Substitutions in a minibinder against a bacterial MIP18 family-like protein

The starting design was a helical minibinder of 70 residues, modelled against the strands and neighbouring helices of a bacterial MIP18 family-like domain-containing protein. Every structure and binding outcome described here was computed, not measured.

Target sequence: MVRFTEIRDALMPIEDPEIHLKVLDLGLLYGVEICPGKNGDKVKVLMTLTSPACPYGPMLLAQIHGALAKVAGIRDVEVNLTFDPTWDPRTMATEETLDALGIF

Starting binder sequence: QHMLPLGERLKIMAAALRRLGVSESKQARLQRFYPRNILAEEEAYEAAFAEVGVSYKDYQDAYREVKAEQ

Predicted starting complex, target first:
């Protein structure tokens, strides 16, 4: 079964295309589920965007999908977008990322 | 439909922690920890739960029980 560290390593370099900060550090990843199978695992991702109006949303979702599709042992990837709850960087982003965003 | 919304998962977390006798303020600390650490390794979760006096394994068992009662 694929490990969370392998998923994390694959997603770690991906940045939000508008603000150029790491998706994982921003807290845009709301959940990951690994469904084991005979011929590899299915990975389900639930994620959000910094804004529902973000014009680059489809591109970011495709980047997440493509990065996971390259991981050995992953057979299938499902990426689902949600805005529930609304993204709140004060509770969801790392402290270093809040500093970079200038949020006090 | 296998993955519950984040808000529902956080509610199940709180219910599991209440079952284990964890105070509301410590429940809130773990509810802030979880969204920031979705892909963290088990050792990080063990450490975070130990800081509020909770065995992560006992929490996982309680979480599964609460979820199954849904």
């Amino acid at each position: 079964m694929v490990r969370f560290t392998e998923i994390r390593d694959a997603l770690m370099p991906i940045e939000d295309p508008e603000i150029h900060l790491k998706v994982l550090d921003l807290g845009l990843l709301y959940g990951v589920e690994i469904c084991p199978g005979k011929n590899g695992d299915k990975v389900k991702v639930l994620m959000t965007l910094t804004s529902p109006a973000c014009p680059y949303g489809p591109m970011l979702l495709a980047q997440i999908h493509g990065a996971l599709a390259k991981v050995a042992g992953i057979r299938d990837v499902e990426v689902n977008l949600t805005f529930d709850p609304t993204w709140d960087p004060r509770t969801m982003a790392t402290e270093e990322t809040l500093d970079a965003l200038g949020i006090f | 439909q296998h993955m519950l919304p984040l808000g529902e998962r956080l509610k199940i977390m709180a219910a599991a922690l209440r079952r284990l006798g964890v105070s509301e303020s410590k429940q809130a600390r773990l509810q802030r920890f979880y969204p920031r650490n979705i892909l963290a390794e088990e050792e990080a979760y063990e450490a975070a739960f130990a800081e509020v006096g909770v065995s992560y394994k006992d929490y996982q068992d309680a979480y599964r029980e609460v979820k199954a009662e849904q």

Near the binder's N terminus, Met3 lay on the target's strands, while Leu6 and Arg9 of the first helix met target Tyr30. Arg36, in the second helix, reached the target's helical stretch from Arg90 to Ala93. In the following loop, Ile38 covered target Leu29 to Gly31, and Leu39 and Glu41 faced the target's N-terminal helix.

The first candidate carried M3F/R36I/L39I. Met3 had touched target Gly31, Val32, Glu33 and Leu46, Arg36 had hydrogen bonded to the backbone of target Arg90 and Ala93, and Leu39 had sat among target Phe4, Ile7, Arg8, Leu24, Leu29 and Val32. The candidate was predicted to bind far worse and could not be placed reliably. Isoleucine cannot supply arginine's side-chain hydrogen bonds, but any of the substitutions could have been responsible.

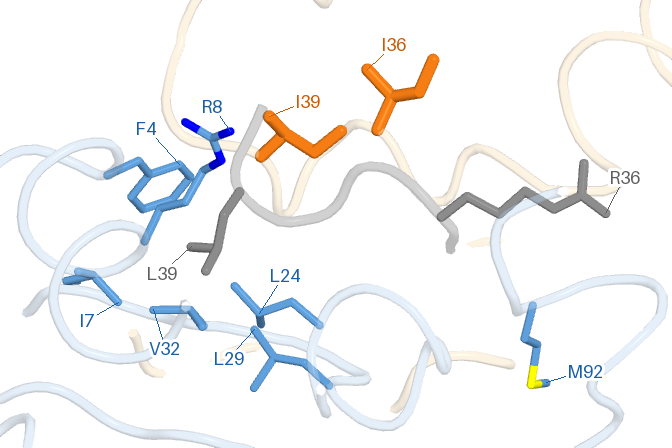
L39I and R36I laid onto the earlier pose near target Phe4, Leu29 and Met92, with old side chains gray, new ones orange and target residues blue. The close-ups each come from a single predicted structure, whose polar contacts are dashed; only those that persist from model to model count as bonds in the text.

Q1H/P35L, also made from the starting design, changed the terminal Gln1, which had no steady contact, and Pro35 in the second helix, which grazed target Leu29. The result was a large predicted gain, and it became the best design so far. His1 made a backbone hydrogen bond to target Lys44, Leu35 rested on target Thr91 and Met92, and binder Arg36 gained a salt bridge to target Glu95. Replacing proline may have steadied the helix while adding nonpolar contact, although neither substitution was tested alone.

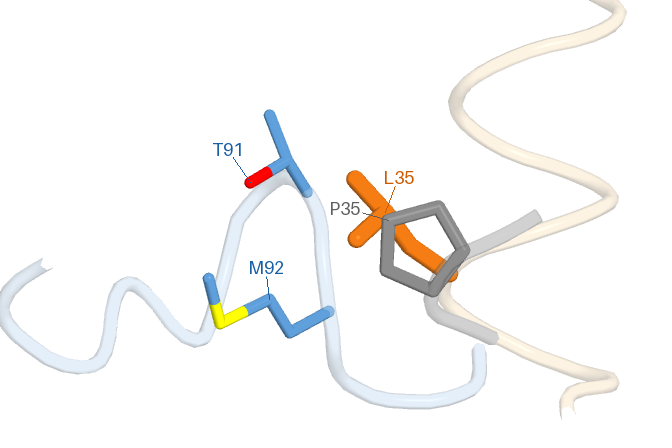
P35L beside target Thr91 and Met92.

On that background, L35F/L39I/E41F altered the new leucine, the nonpolar contact at Leu39, and Glu41, which hydrogen bonded to target Thr5. This was expected to be a much weaker binder, and no dependable complex emerged. Phenylalanine cannot reproduce glutamate's hydrogen bonds, which was one plausible cause.

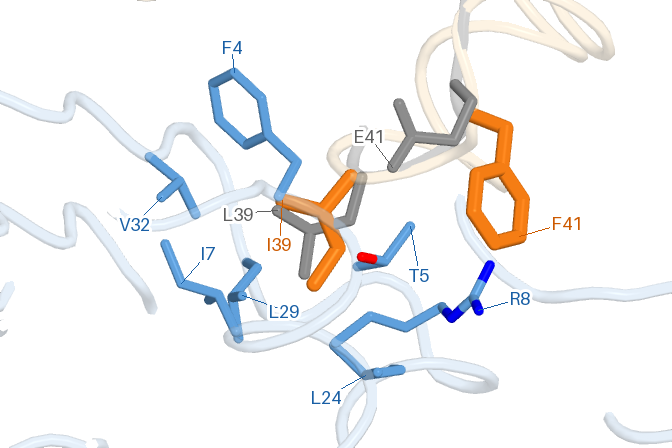
L39I and E41F near target Phe4, Thr5, Ile7 and Arg8.

M3Y/R9G/E41D replaced the methionine on the strands, the arginine bonded to the backbone of target Tyr30, and the glutamate at target Thr5. The set was predicted to diminish binding sharply, leaving the binder's position uncertain. Glycine removes the side chain and tends to loosen a helix, while aspartate shortens the acid's reach, and either might have contributed.

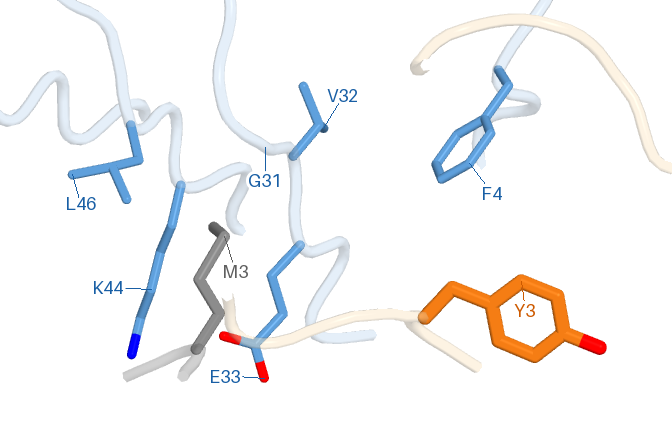
M3Y laid onto the earlier pose, with target Gly31, Val32, Glu33 and Leu46.

In M3Y/R32L/L39V, the well-packed Met3 and Leu39 changed along with Arg32, a second-helix residue that only brushed target Thr91. The candidate was far inferior by the score and had no trustworthy placement. Every aromatic residue tried at position 3 had now accompanied a large loss, suggesting that a rigid ring fitted the strand surface poorly.

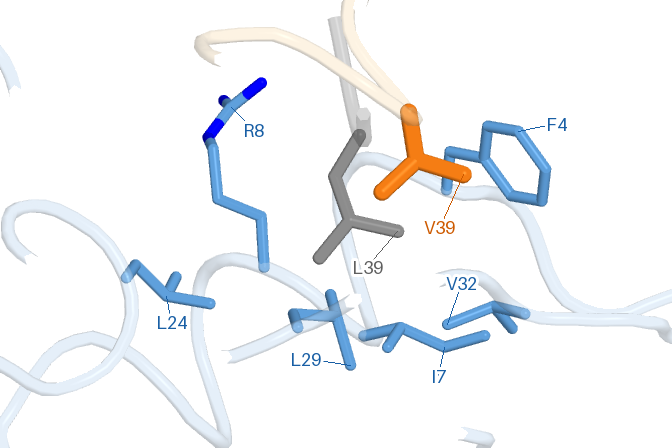
L39V laid onto the earlier pose, among target Phe4, Ile7, Leu24 and Leu29.

L6A/R36Y/L39I shortened Leu6, which lay against target Tyr30 and Pro85, removed the arginine paired with target Glu95, and reshaped the side chain beside target Phe4. A large predicted loss followed, with no reliable contacts to inspect. Giving up nonpolar surface and polar bonds together may have been too costly.

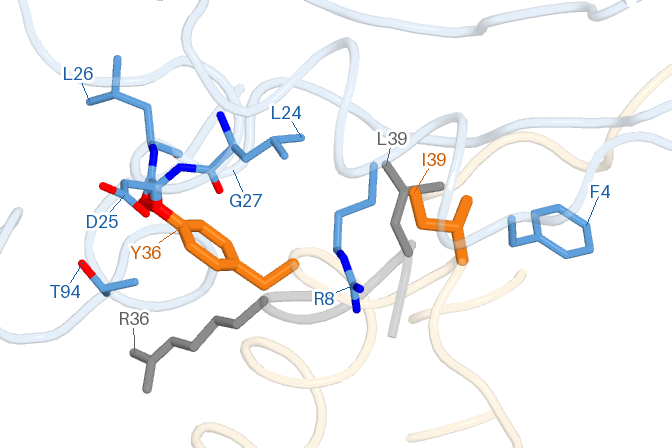
L39I and R36Y with target Phe4, Arg8, Leu24 and Thr94.

L6R/I38V/L39F changed three nonpolar residues: Leu6 at target Tyr30 and Pro85, Ile38 over target Leu29 to Gly31, and Leu39 by the N-terminal helix. Binding was predicted to be far worse, and the arrangement was unresolved. A charge at position 6 probably suited its ring-shaped partners poorly, though the size changes in the loop could also have mattered.

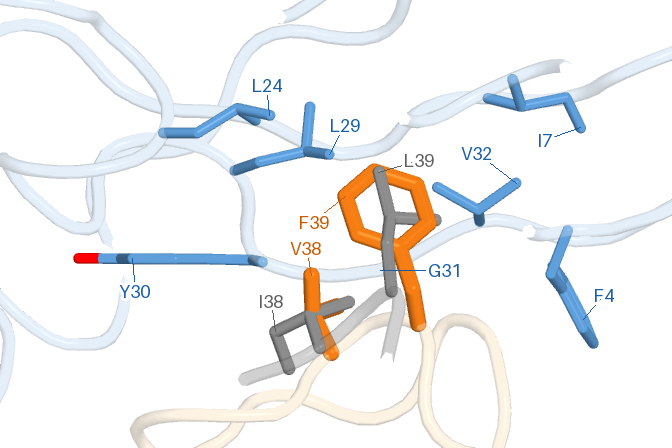
L39F and I38V near target Phe4, Leu29, Tyr30 and Gly31.

H1Q/M3I/L35I varied the residues meeting target Lys44, the strands, and Thr91 and Met92, respectively. Predicted binding was essentially unchanged, and the candidate was not kept. Gln1 retained the bond to Lys44, as a backbone interaction readily can. Ile3 added target Lys44 and Val45 to methionine's contacts, whereas Ile35 kept only Met92, and binder Arg36 gained a bond to the Thr91 backbone. Small gains and losses may have cancelled.

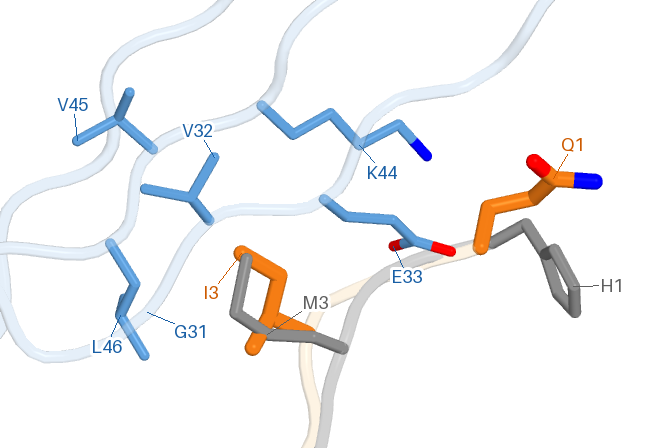
M3I and H1Q beside target Gly31 to Glu33 and Lys44 to Leu46.

M3I/L35K/A44E revisited Met3 on the strands and Leu35 on target Thr91 and Met92, and added Ala44, a third-helix residue with no steady contact. The combination was predicted to boost binding and was carried forward. Ile3 again spread across both strands, Lys35 hydrogen bonded to Thr91 while touching Met92, and Glu44 formed a salt bridge with target Arg8. Because M3I had also appeared in a neutral candidate, the new polar interactions were plausible contributors.

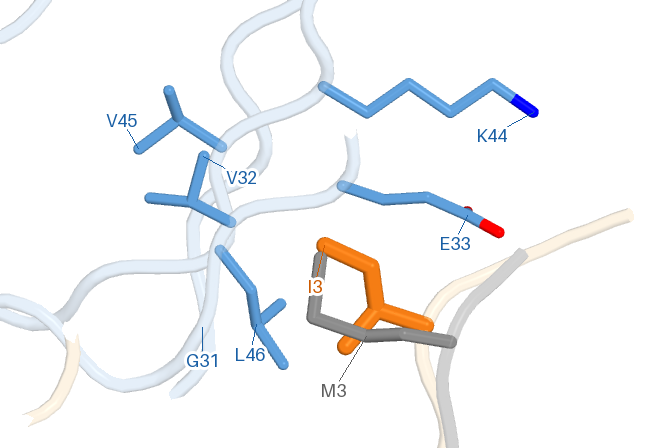
M3I against target Gly31 to Glu33 and Lys44 to Leu46.

F33W/R36Q lay within the second helix. Phe33 had no consistent partner, while Arg36 engaged target Arg90, Met92, Ala93 and Glu95. This candidate was superior by the score and became the best design so far. Trp33 also made no steady contact, and Gln36 kept the packing on Met92 and Ala93 and the Ala93 backbone bond, but lost the Arg90 bond and the salt bridge. The contacts did not explain the gain.

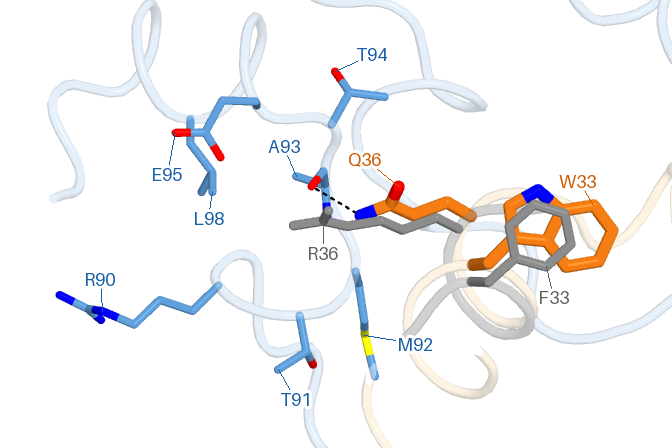
R36Q and F33W with target Arg90 to Glu95 and Leu98.

I38R/L39Y enlarged adjacent loop residues. Ile38 had covered target Leu29 to Gly31, and Leu39, besides its packing, now made a backbone hydrogen bond to target Arg8. The predicted loss was large, and the model gave no credible binding mode. Bulkier, more polar side chains were probably hard to accommodate on this largely nonpolar patch.

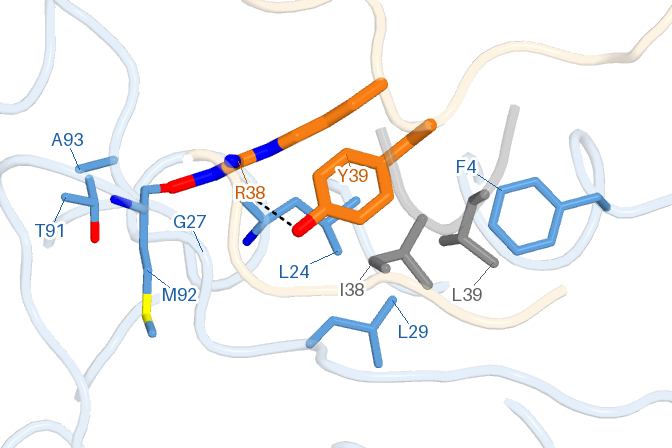
L39Y and I38R with target Phe4, Leu24, Leu29 and Met92.

L4V/K35L changed Leu4, a loop residue at the fringe of target Leu46, and the lysine bonded to target Thr91. The candidate was expected to bind about equally well and was set aside. Val4 remained peripheral, and Leu35 lay on target Thr91 and Met92. Some contacts elsewhere disappeared, including a salt bridge from binder Arg32 to target Glu95. Position 35 seemed to accept either leucine or lysine, perhaps because both offer an aliphatic surface.

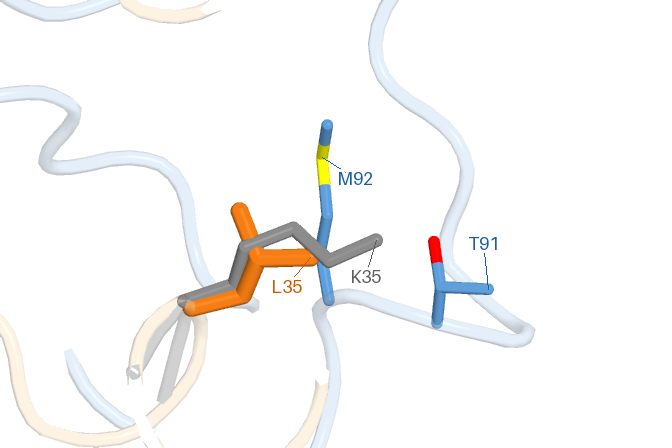
K35L beside target Thr91 and Met92.

H2K/G7M/L39T altered His2 and Gly7, which skimmed target Glu33 and Pro85 respectively, and Leu39 in its nonpolar cluster. It was predicted to bind better and became the best design so far. Lys2 only grazed target Asn80, but Met7, in the first helix, settled against Pro85. Thr39 touched just target Arg8, while binder Ile38 extended to target Val32. Leucine's broad contact was therefore dispensable here, although the new packing may have outweighed a cost from threonine.

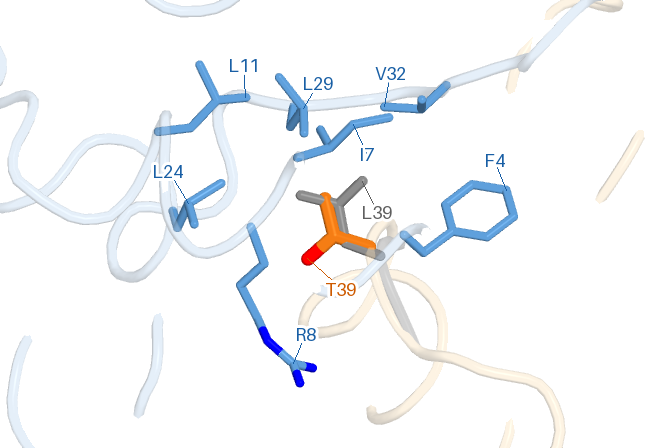
L39T near target Phe4, Ile7, Arg8 and Val32.

I3Q/M7W/E41M replaced Ile3 on the strands, Met7 on target Pro85, and Glu41, which by now paired with target Arg3 and hydrogen bonded to the backbone of Phe4 and Thr5. The candidate was expected to be a far weaker binder and lacked a convincing placement. A carboxylate suits the exposed backbone amides at the start of a helix, so its removal was a likely cause, as was making position 3 polar.

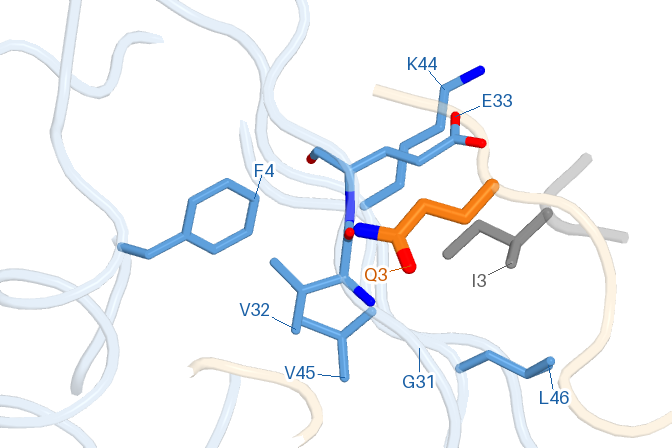
I3Q laid onto the earlier pose, with target Val32, Glu33, Lys44 and Leu46.

R9W/Q36V/T39V exchanged polar residues for hydrophobic ones. Arg9 and Gln36 had bonded to the backbone of target Tyr30 and Ala93, respectively, and Thr39 had touched target Arg8. The substitutions were predicted to diminish binding greatly. No new contacts could be assigned with confidence, but losing those backbone partners offered a reasonable explanation.

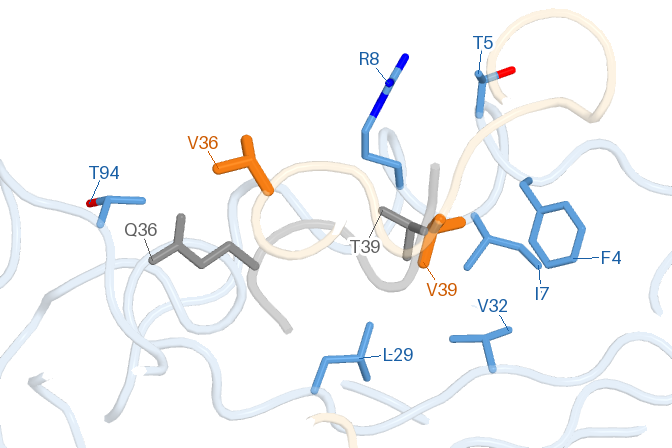
T39V and Q36V with target Phe4, Arg8, Leu29 and Thr94.

L6A/R32K trimmed the leucine on target Tyr30 and Pro85 and replaced Arg32, which now bonded to the backbone of target Arg90 and leaned on Thr91. It was far inferior by the score. Ala6 kept Tyr30 but lost Pro85, and Lys32 switched to a salt bridge with target Glu95. Binder Ile3 also lost target Gly31, and binder Lys35 left Thr91. Both regions appeared to loosen, even though the charge at position 32 was conserved.

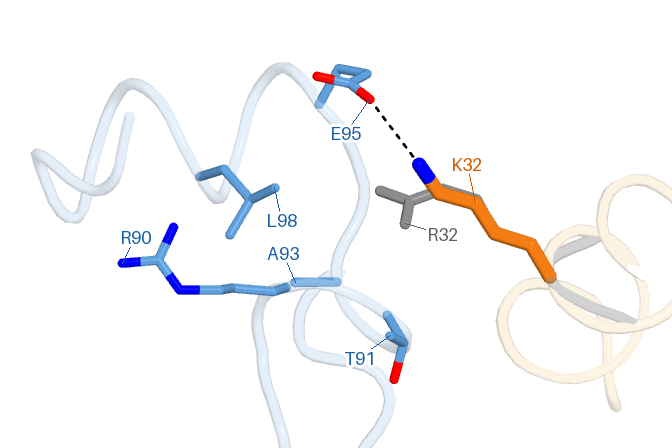
R32K near target Arg90, Thr91 and Glu95.

R9Y/E41D changed the arginine bonded to target Tyr30 and the glutamate holding target Arg3 to Thr5. It was predicted to bind much worse. Tyr9 had no steady contact, and Asp41 merely touched Thr5, without the hydrogen bonds or salt bridge. Binder Glu43 also lost its pairing with target Arg3. Aspartate was probably too short to maintain this network, though its effect could not be separated from the loss of Arg9.

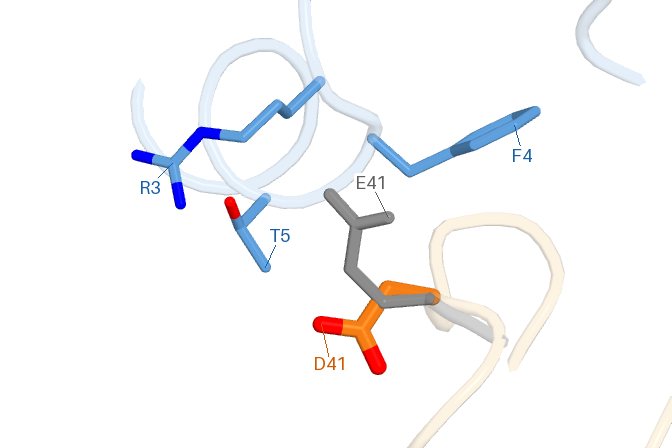
E41D beside target Arg3, Phe4 and Thr5.

The best design overall was the one produced by H2K/G7M/L39T. It carried Q1H/H2K/M3I/G7M/F33W/P35K/R36Q/L39T/A44E relative to the start, had a confidently modelled interface, and was predicted to bind far better than the starting design.

Final binder sequence: HKILPLMERLKIMAAALRRLGVSESKQARLQRWYKQNITAEEEEYEAAFAEVGVSYKDYQDAYREVKAEQ

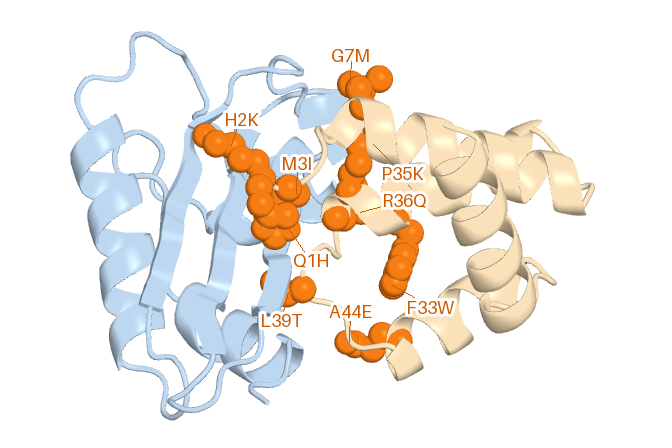
The final complex, with the target pale blue, the binder pale orange and side chains that differ from the start as orange spheres.

Taken together, the predictions favored aliphatic side chains over the target's strands and around its Pro85, supplied by binder Ile3, Leu6, Met7 and Ile38. At the target's basic N terminus they favored acids, with Glu41 bonding to the start of the helix, Glu41 and Glu43 pairing with target Arg3, and Glu44 pairing with target Arg8. They also favored hydrogen bond donors for the target's backbone, with binder Arg9 at Tyr30, Arg32 at Arg90, and Gln36 at Ala93. Position 35 accepted lysine or leucine in place of proline, and position 39 accepted leucine or threonine.

Because the substitutions came in groups, the cautions remained inferences. The predictions argued against aromatic residues or glutamine at position 3, smaller or charged residues at 6 and 38, hydrophobic residues at 36, and isoleucine, valine or aromatic residues at 39. They also favored leaving Arg9 and Glu41 intact, since every candidate that replaced either showed a large predicted loss.